The target is a DUF3718 domain-containing protein from an unclassified Psychrosphaera, possibly a single domain of it: MKSVLTIVLLATMFAPTYVKANDGLAETICSYIEVDNKSRLRKVLKANNIRIRNIYDSVLCDGQTMLRFAITSEANSVGGFIVSKLPVVALNTPESNGKTLVQWADEFGHSASPVVAIARDRMGE

The starting binder is a nanobody (VHH) of 115 residues: EVQLVESGGGLVQAGESLRLSCAASGSLSNFNWAGWYRQPPGKQREGVAAISARGGTSYAESVKGRFAISKANAKNTVYLQMNSLRPEDTAVYYCKVGLGDDDYWGQGTQVTVSS

Predicted complex (target, then binder):
Amino acid sequence: MKSVLTIVLLATMFAPTYVKANDGLAETICSYIEVDNKSRLRKVLKANNIRIRNIYDSVLCDGQTMLRFAITSEANSVGGFIVSKLPVVALNTPESNGKTLVQWADEFGHSASPVVAIARDRMGE
Amino acid sequence: EVQLVESGGGLVQAGESLRLSCAASGSLSNFNWAGWYRQPPGKQREGVAAISARGGTSYAESVKGRFAISKANAKNTVYLQMNSLRPEDTAVYYCKVGLGDDDYWGQGTQVTVSS
């Protein structure tokens, strides 16, 4: 039977390949967020059989999570779409910097964003 | 095409209240969100408040506790209740809604708060 060491080596080799493939696709996704193009975003996700919830933690746009990038880009149509696709537990969970989306938005001057209003609705307030 | 018409602006004294209305030509229950923006004299337009389809709200820090956004789906109308008005609240106030893949703006209504 394959050793635990063999499984670890396969995982590390897959990680570099994953990063290269996702870099090109991630750039495409981020570009559609920046210009608030919900139709093209939906198309590229469907064509690649990708669900937002499965890539949210691994895709950064200009160093930000997809929702933070949507908010700073004032991309309300795409931002509303993305926030509707995440599980509620993800919205209630602090992101990599220790703040939830809503906490970050309040701290950094985005508290009036429609994306924040939708997030609060999904979080139950 | 959605048409938005704001009303309720005017000249008031500091400390007074105003209620802005935004009447939509389409069913408000179909909107993803609705919101209020303002453009103070000589400044860029800024977000004031937003409300989601199911009633979630968001507010700019400068208006929290003084302003309240609401909607009446049966009347296709979004409201902004503005209490304890200050001279720095002076601006043209715009309604905006998100529907489908598009956002729509109203024409704006002037609010002037004198000291």
């Amino acid at each position: 039977m394959k050793s635990v060491l063999t499984i670890v080596l396969l995982a590390t080799m897959f990680a570099p390949t994953y990063v290269k493939a996702n870099d090109g696709l991630a750039e495409t996704i981020c570009s559609y967020i920046e210009v608030d193009n919900k139709s093209r975003l939906r198309k590229v996700l469907k064509a690649n059989n990708i669900r937002i919830r499965n890539i949210y933690d691994s895709v950064l746009c200009d160093g930000q999570t997809m929702l933070r990038f949507a908010i700073t880009s004032e991309a309300n149509s795409v931002g509303g779409f993305i926030v509707s696709k995440l599980p509620v537990v993800a919205l209630n969970t602090p992101e990599s910097n220790g703040k939830t989306l809503v906490q970050w938005a309040d701290e950094f001057g985005h508290s009036a964003s429609p994306v924040v209003a939708i997030a609060r609705d999904r979080m139950g307030e | 095409e959605v048409q938005l018409v704001e009303s309720g602006g005017g000249l008031v004294q500091a400390g007074e209240s105003l209620r802005l209305s935004c009447a939509a030509s389409g069913s408000l229950s179909n909107f993803n969100w609705a919101g209020w923006y303002r453009q103070p004299p000589g400044k860029q337009r800024e977000g004031v408040a937003a409300i989601s389809a199911r009633g979630g709200t968001s507010y700019a820090e400068s208006v929290k506790g003084r302003f309240a956004i609401s909607k009446a789906n049966a009347k296709n109308t979004v409201y902004l209740q503005m209490n304890s008005l200050r001279p720095e609240d002076t601006a043209v106030y715009y309604c905006k809604v998100g529907l489908g893949d598009d956002d729509y703006w109203g024409q704006g209504t002037q609010v002037t708060v004198s000291s």

The site centers on the target's final helix, which presents Pro114, Val116, Ala117 and Ile118, then the charged Arg120 and Asp121. The binder's CDR2 lies along this helix and the preceding loop, Ser111 to Ser113. Its CDR1 contributes Trp33, resting on target Asn76 and Pro114, and its CDR3 pairs Asp101 with target Lys38.

Numbering runs sequentially along each chain and follows no antibody scheme. All structures and binding outcomes are computed predictions, with no experiments behind them. Each candidate is made from, and compared with, the best design so far, called the parent sequence.

## Candidate 1: position 51

With tryptophan in place of Ile51, predicted binding is far weaker. This CDR2 isoleucine only grazes target Ala117, and tryptophan finds no lasting contact. Elsewhere, binder Ser58 loses its hold on target Ser113 and Val116, and binder Lys64 its salt bridge to target Asp106. The bulky ring probably shifts the neighboring strand. The swap is dropped.

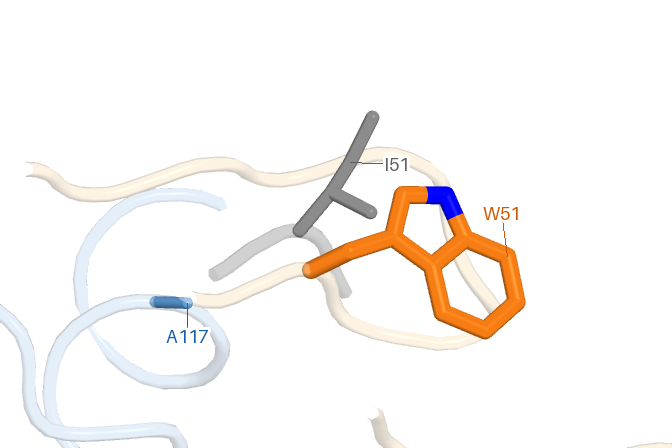
Tryptophan in place of Ile51 near target Ala117, with the old side chain gray, the new one orange and target residues blue. The close-ups each come from a single predicted structure, whose polar contacts are dashed; some don't hold up in repeat predictions, and the text doesn't count them.

## Candidate 2: positions 50 and 52

This candidate has tryptophan in place of Ala50 and methionine in place of Ser52, and its predicted affinity is greatly diminished. The small original side chains sit against target Pro114 and Ile118, respectively, while the variant yields no reliable model of the complex. Crowding is plausible, though neither swap can be singled out. The parent sequence stands.

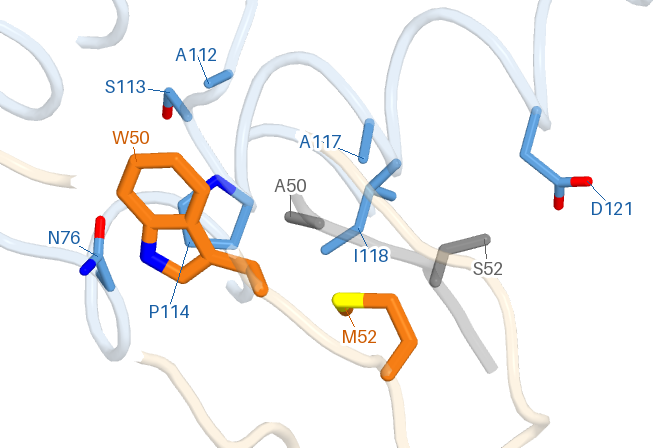
Tryptophan in place of Ala50 and methionine in place of Ser52, with target Pro114, Ala117 and Ile118.

## Candidate 3: position 58

Alanine in place of Ser58 is predicted to bind better than the parent sequence. The serine donates or accepts hydrogen bonds at the backbone of target Ala112 and Ser113. Alanine gives these up but keeps the packing against Ala112, Val116 and Ala117, while binder Trp33 now reaches target Ile118. A methyl group may suit this largely nonpolar spot and let the surfaces settle together. The swap is carried forward.

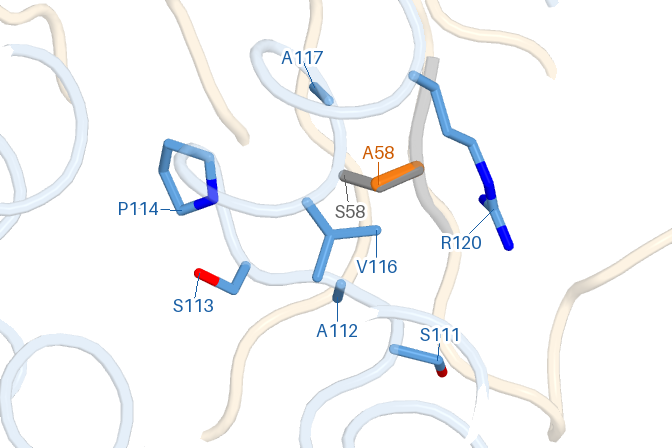
Alanine in place of Ser58, with target Ala112, Ser113, Val116 and Ala117.

## Candidate 4: positions 32 and 52

Next come arginine in place of Asn32 and asparagine in place of Ser52, and computed affinity worsens sharply. In the parent sequence, Asn32 of CDR1 merely brushes target Ile118, whereas Ser52 nestles against Ala117, Ile118 and Asp121. The variant has no dependable binding geometry. The closer-fitting position 52 is the likelier cause, but this pair cannot establish that. Both swaps are discarded.

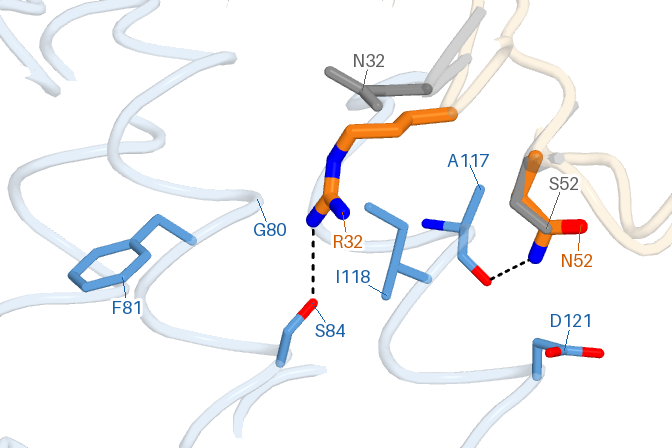
Arginine in place of Asn32 and asparagine in place of Ser52, with target Ala117, Ile118 and Asp121.

## Candidate 5: position 56

With serine in place of Gly56, the target is expected to be held more tightly. Glycine makes only glancing contact with target Ala117 and Asp121. Serine hydrogen-bonds to Asp121, and binder Arg54 gains a salt bridge to target Glu125. A short hydroxyl side chain is a natural partner for a nearby carboxylate, and may also steady the loop. Ser56 joins Ala58 in the parent sequence.

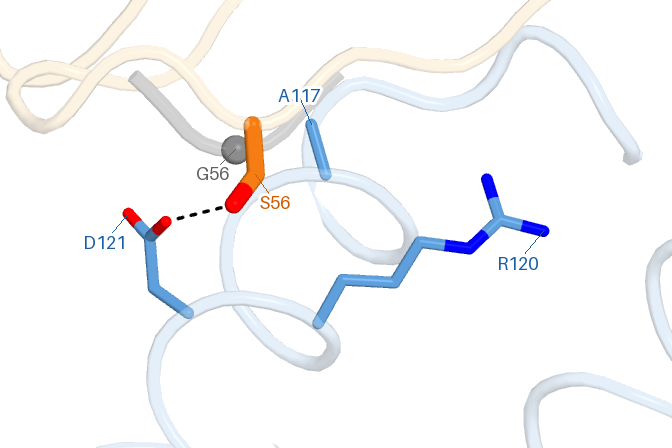
Serine in place of Gly56, with target Ala117, Arg120 and Asp121.

## Candidate 6: position 58

Lysine in place of Ala58 brings a steep decline in predicted affinity. Alanine fits among target Ala112, Val116 and Ala117, but with lysine the complex cannot be modelled with confidence. This patch probably offers neither room for a long side chain nor compensation for burying its charge. Alanine stays.

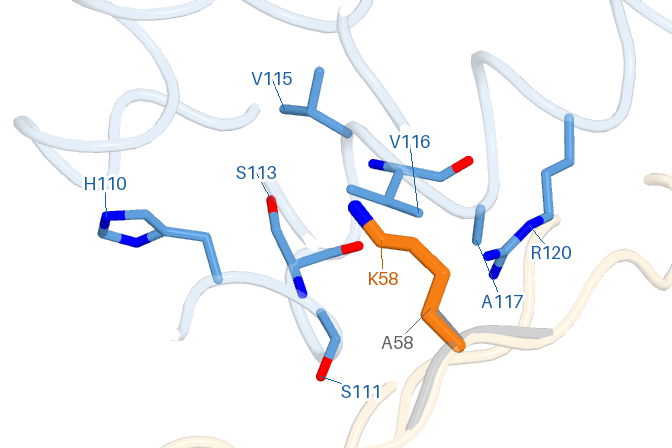
Lysine in place of Ala58, overlaid on the parent's pose, with target Ser113, Val116, Ala117 and Arg120.

## Candidate 7: position 52

Binding with asparagine in place of Ser52 is predicted to be much weaker. Binder Ser52 now lies against target Ala117 and Ile118 and hydrogen-bonds to Asp121, and replacing it leaves no convincing bound arrangement. Asparagine can form hydrogen bonds too, so its extra bulk is the likelier problem. This swap alone could account for the result of candidate 4, leaving the effect of Arg32 unknown. The parent sequence is kept.

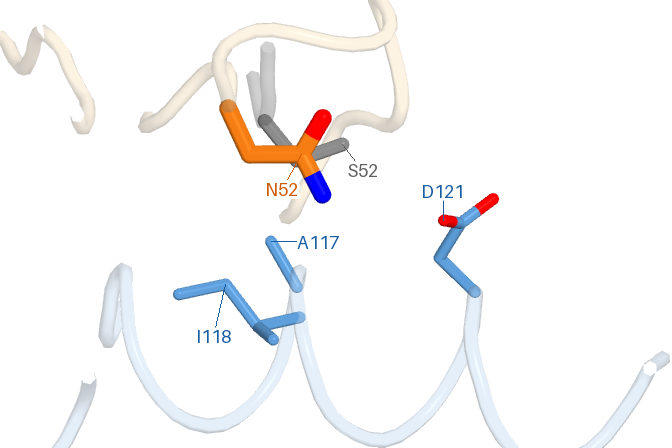
Asparagine in place of Ser52, with target Ala117, Ile118 and Asp121.

## Candidate 8: position 56

Arginine in place of Ser56 leaves predicted affinity diminished. It lies across target Arg120, Asp121 and Glu125, but loses serine's hydrogen bond to Asp121 and forms no salt bridge with either acid. Binder Ser52 and Arg54 gain contacts with Asp121, apparently too little to compensate. A well-placed hydroxyl seems worth more here than broader contact, and serine remains.

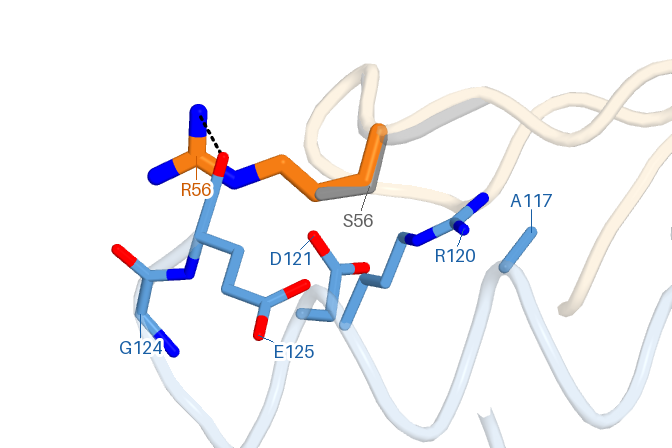
Arginine in place of Ser56, with target Arg120, Asp121 and Glu125.

## Candidate 9: positions 52 and 53

The candidate with alanine in place of Ser52 and lysine in place of Ala53 is predicted to bind better. Ala52 gives up the hydrogen bond to target Asp121 but packs against Ala117, Ile118 and Asp121. Position 53, previously in marginal contact, now bonds to Asp121 through its backbone, as do binder Arg54 and Ser56. Ser56 also bonds to that aspartate's own backbone.

The loop appears to close around the carboxylate, with no salt bridge from the new lysine. The credit cannot be divided between the swaps, and both enter the parent sequence.

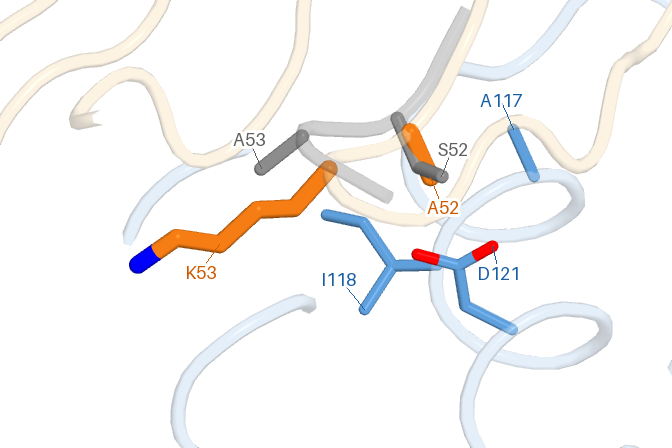
Alanine in place of Ser52 and lysine in place of Ala53, with target Ala117, Ile118 and Asp121.

## Candidate 10: positions 51 and 58

With valine in place of Ile51 and leucine in place of Ala58, computed affinity worsens greatly. Ile51 hardly meets target Ala117, while Ala58 sits snugly against Ala112, Val116 and Ala117. The variant settles into no trustworthy pose. Given the lysine result, leucine's size is the natural suspect, although valine may contribute. Neither swap is kept.

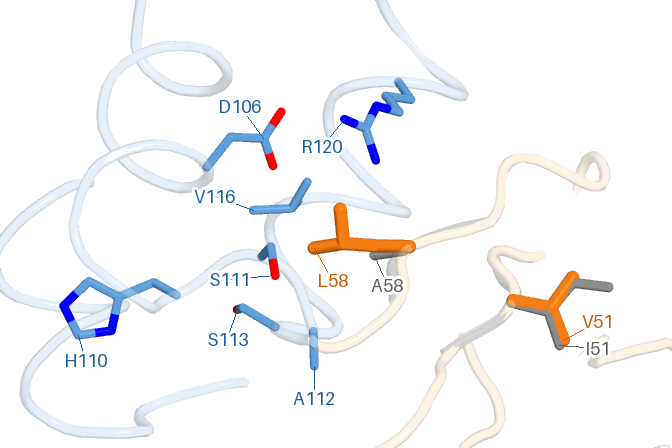
Valine in place of Ile51 and leucine in place of Ala58, overlaid on the parent's pose, with target Ala112, Ser113 and Val116.

## Candidate 11: position 33

Given tyrosine in place of Trp33, the binder is expected to hold the target about as tightly. Both rings cover target Asn76, Pro114 and Ile118, and tyrosine adds a hydrogen bond to Asn76. The shared aromatic face, well suited to lying against proline, seems to matter more than the extra bond. The parent sequence keeps tryptophan.

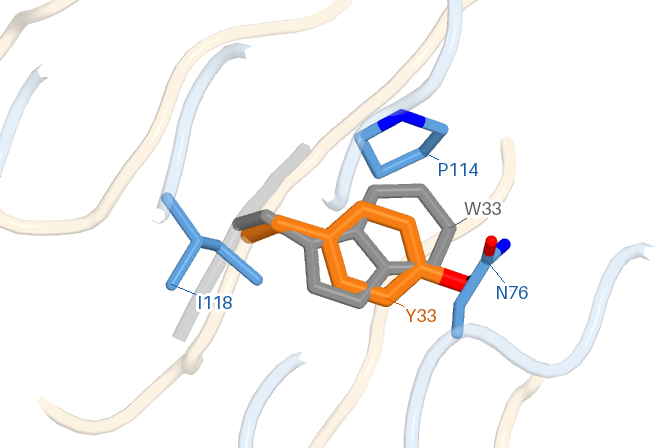
Tyrosine in place of Trp33, with target Asn76, Pro114 and Ile118.

## Candidate 12: positions 54 and 100

Lysine in place of Arg54, together with glutamate in place of Gly100, causes no clear change in predicted affinity. Lys54 keeps its backbone bond to target Asp121, but loses arginine's bond to the Asp121 backbone and its salt bridge to Glu125. In CDR3, Glu100 keeps glycine's backbone bond to target Lys38 and adds salt bridges to Lys38 and Arg42. Loss and gain may cancel, or both may be minor. The pair is not adopted.

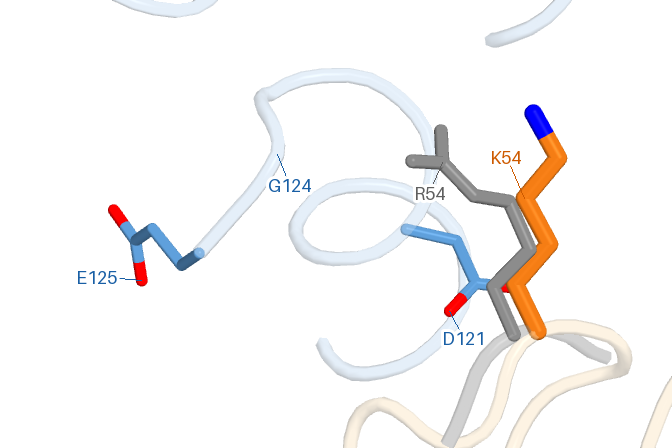
Lysine in place of Arg54, with target Asp121, Gly124 and Glu125.

## Candidate 13: positions 30 and 53

With glycine in place of Asn30 and isoleucine in place of Lys53, predicted binding is about the same. Position 30 in CDR1 has no persistent target contact in either form. Isoleucine makes the same backbone bond to target Asp121 as lysine, suggesting that a positive charge at 53 is dispensable. The parent sequence is unchanged.

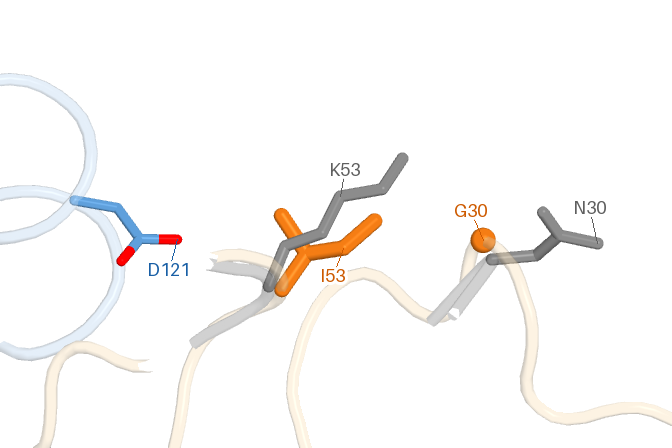
Glycine in place of Asn30 and isoleucine in place of Lys53, with target Asp121.

## Candidate 14: position 56

Phenylalanine in place of Ser56 lowers predicted affinity. The ring extends the packing from target Arg120 and Asp121 to Gly124 and Glu125, and the binder's backbone bond to Asp121 survives. The bonds made by serine's hydroxyl are lost, however. As with arginine, covering more of this charged surface seems a poor exchange for them. Serine is retained.

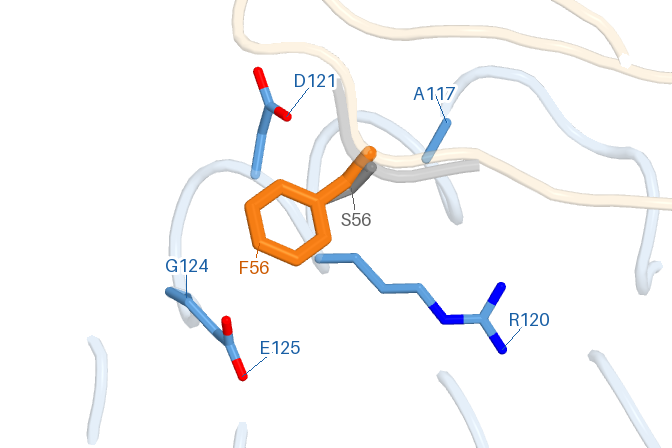
Phenylalanine in place of Ser56, with target Arg120, Asp121, Gly124 and Glu125.

## Candidate 15: position 58

Serine in place of Ala58 is predicted to bind about as well as the parent sequence. It restores the hydrogen bonds to the backbone of target Ala112 and Ser113 and preserves the packing. Alanine's earlier advantage does not reappear in this altered CDR2, and the contacts do not explain why. Small size looks like the consistent requirement. Ala58 stays.

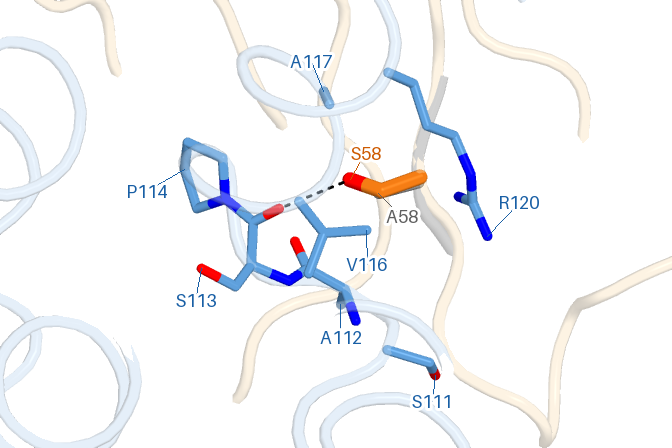
Serine in place of Ala58, with target Ala112, Ser113, Val116 and Ala117.

## Candidate 16: positions 54 and 58

With asparagine in place of Arg54 and tyrosine in place of Ala58, computed affinity falls sharply. Arg54 engages target Asp121 and Glu125, and Ala58 fills the space by Ala112, Val116 and Ala117. No credible complex emerges for the variant. Tyrosine probably overfills that space, though losing arginine may add to the damage. Both swaps are set aside.

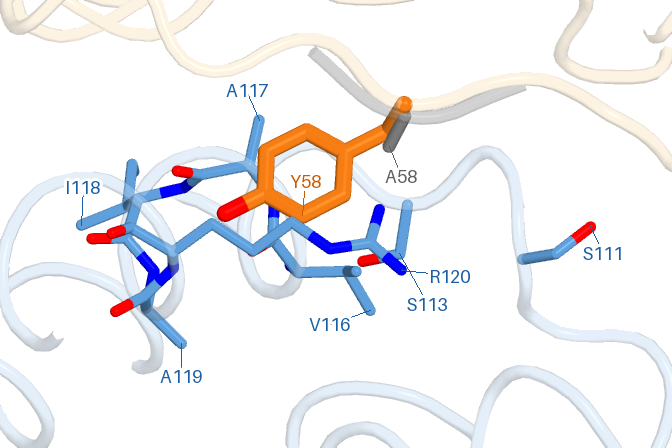
Tyrosine in place of Ala58, overlaid on the parent's pose, with target Ser113, Val116, Ala117 and Arg120.

## Candidate 17: position 50

With lysine in place of Ala50, the target is expected to be held far more weakly. Alanine rests directly on target Pro114, whereas the lysine variant cannot be placed reliably. A long, charged side chain likely has no room against the proline ring, a reading consistent with the earlier candidate bearing Trp50. Alanine remains.

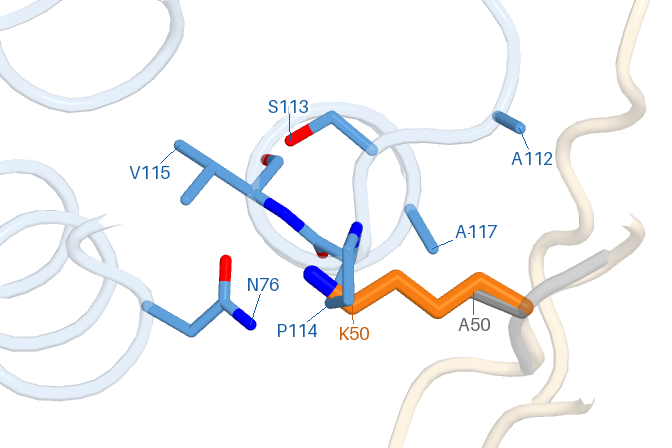
Lysine in place of Ala50, overlaid on the parent's pose, with target Asn76, Pro114 and Ala117.

## Candidate 18: position 59

Arginine in place of Tyr59 brings no real departure in predicted affinity. Both residues hydrogen-bond to target Ser111 through their main chain, which probably explains why such different side chains serve equally. The parent sequence keeps tyrosine.

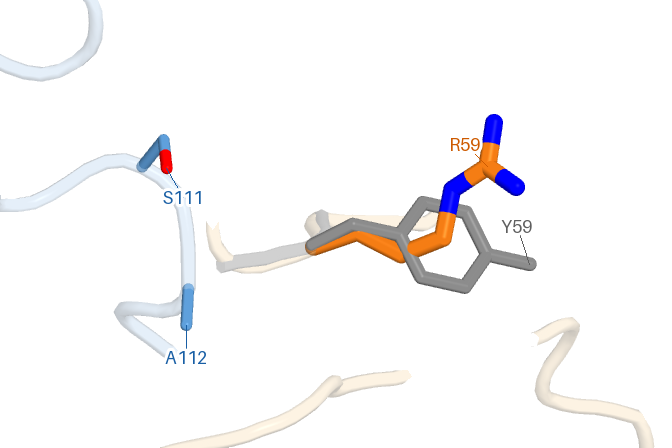
Arginine in place of Tyr59, with target Ser111 and Ala112.

## What the target asks of a binder

The best design overall is candidate 9: EVQLVESGGGLVQAGESLRLSCAASGSLSNFNWAGWYRQPPGKQREGVAAIAKRGSTAYAESVKGRFAISKANAKNTVYLQMNSLRPEDTAVYYCKVGLGDDDYWGQGTQVTVSS

It carries Ala52, Lys53, Ser56 and Ala58, all in CDR2. Its interface is modelled with confidence, and it is predicted to bind far better than the starting nanobody.

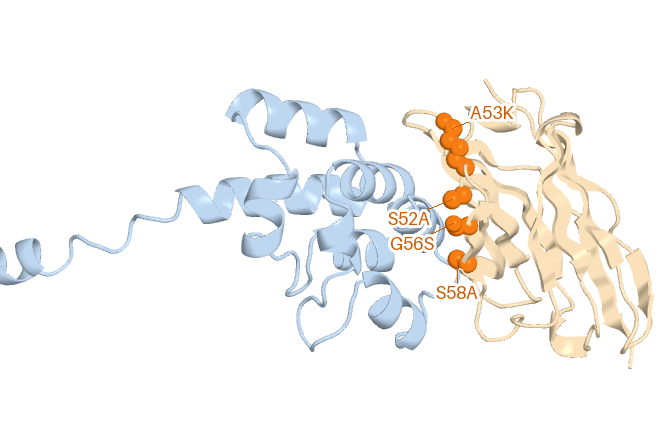
The whole final complex, with the target pale blue, the binder pale orange and side chains that differ from the start as orange spheres.

The predictions favor a CDR2 that lies close against the target's final helix, with small side chains facing it: alanine at 50 against Pro114, alanine or serine at 52 against Ala117 and Ile118, and alanine or serine at 58 against Ala112, Val116 and Ala117. An aromatic residue at binder position 33, tryptophan or tyrosine, covers target Asn76, Pro114 and Ile118.

Target Asp121 is the polar anchor, held by the binder's backbone at 53, 54 and 56 and by the hydroxyl of Ser56. Binder positions 53 and 59 act through their main chain and appear to tolerate other side chains. Salt bridges from binder Arg54 to target Glu125, and from binder Asp101 to target Lys38 and Arg42, flank the site, though their individual worth is unresolved.

Above all, the predictions argue against bulk. Every candidate that enlarges position 50, 52 or 58 beyond serine fares far worse, as does tryptophan at 51, and large residues at 56 forfeit the hydroxyl's bonds and are predicted to weaken binding.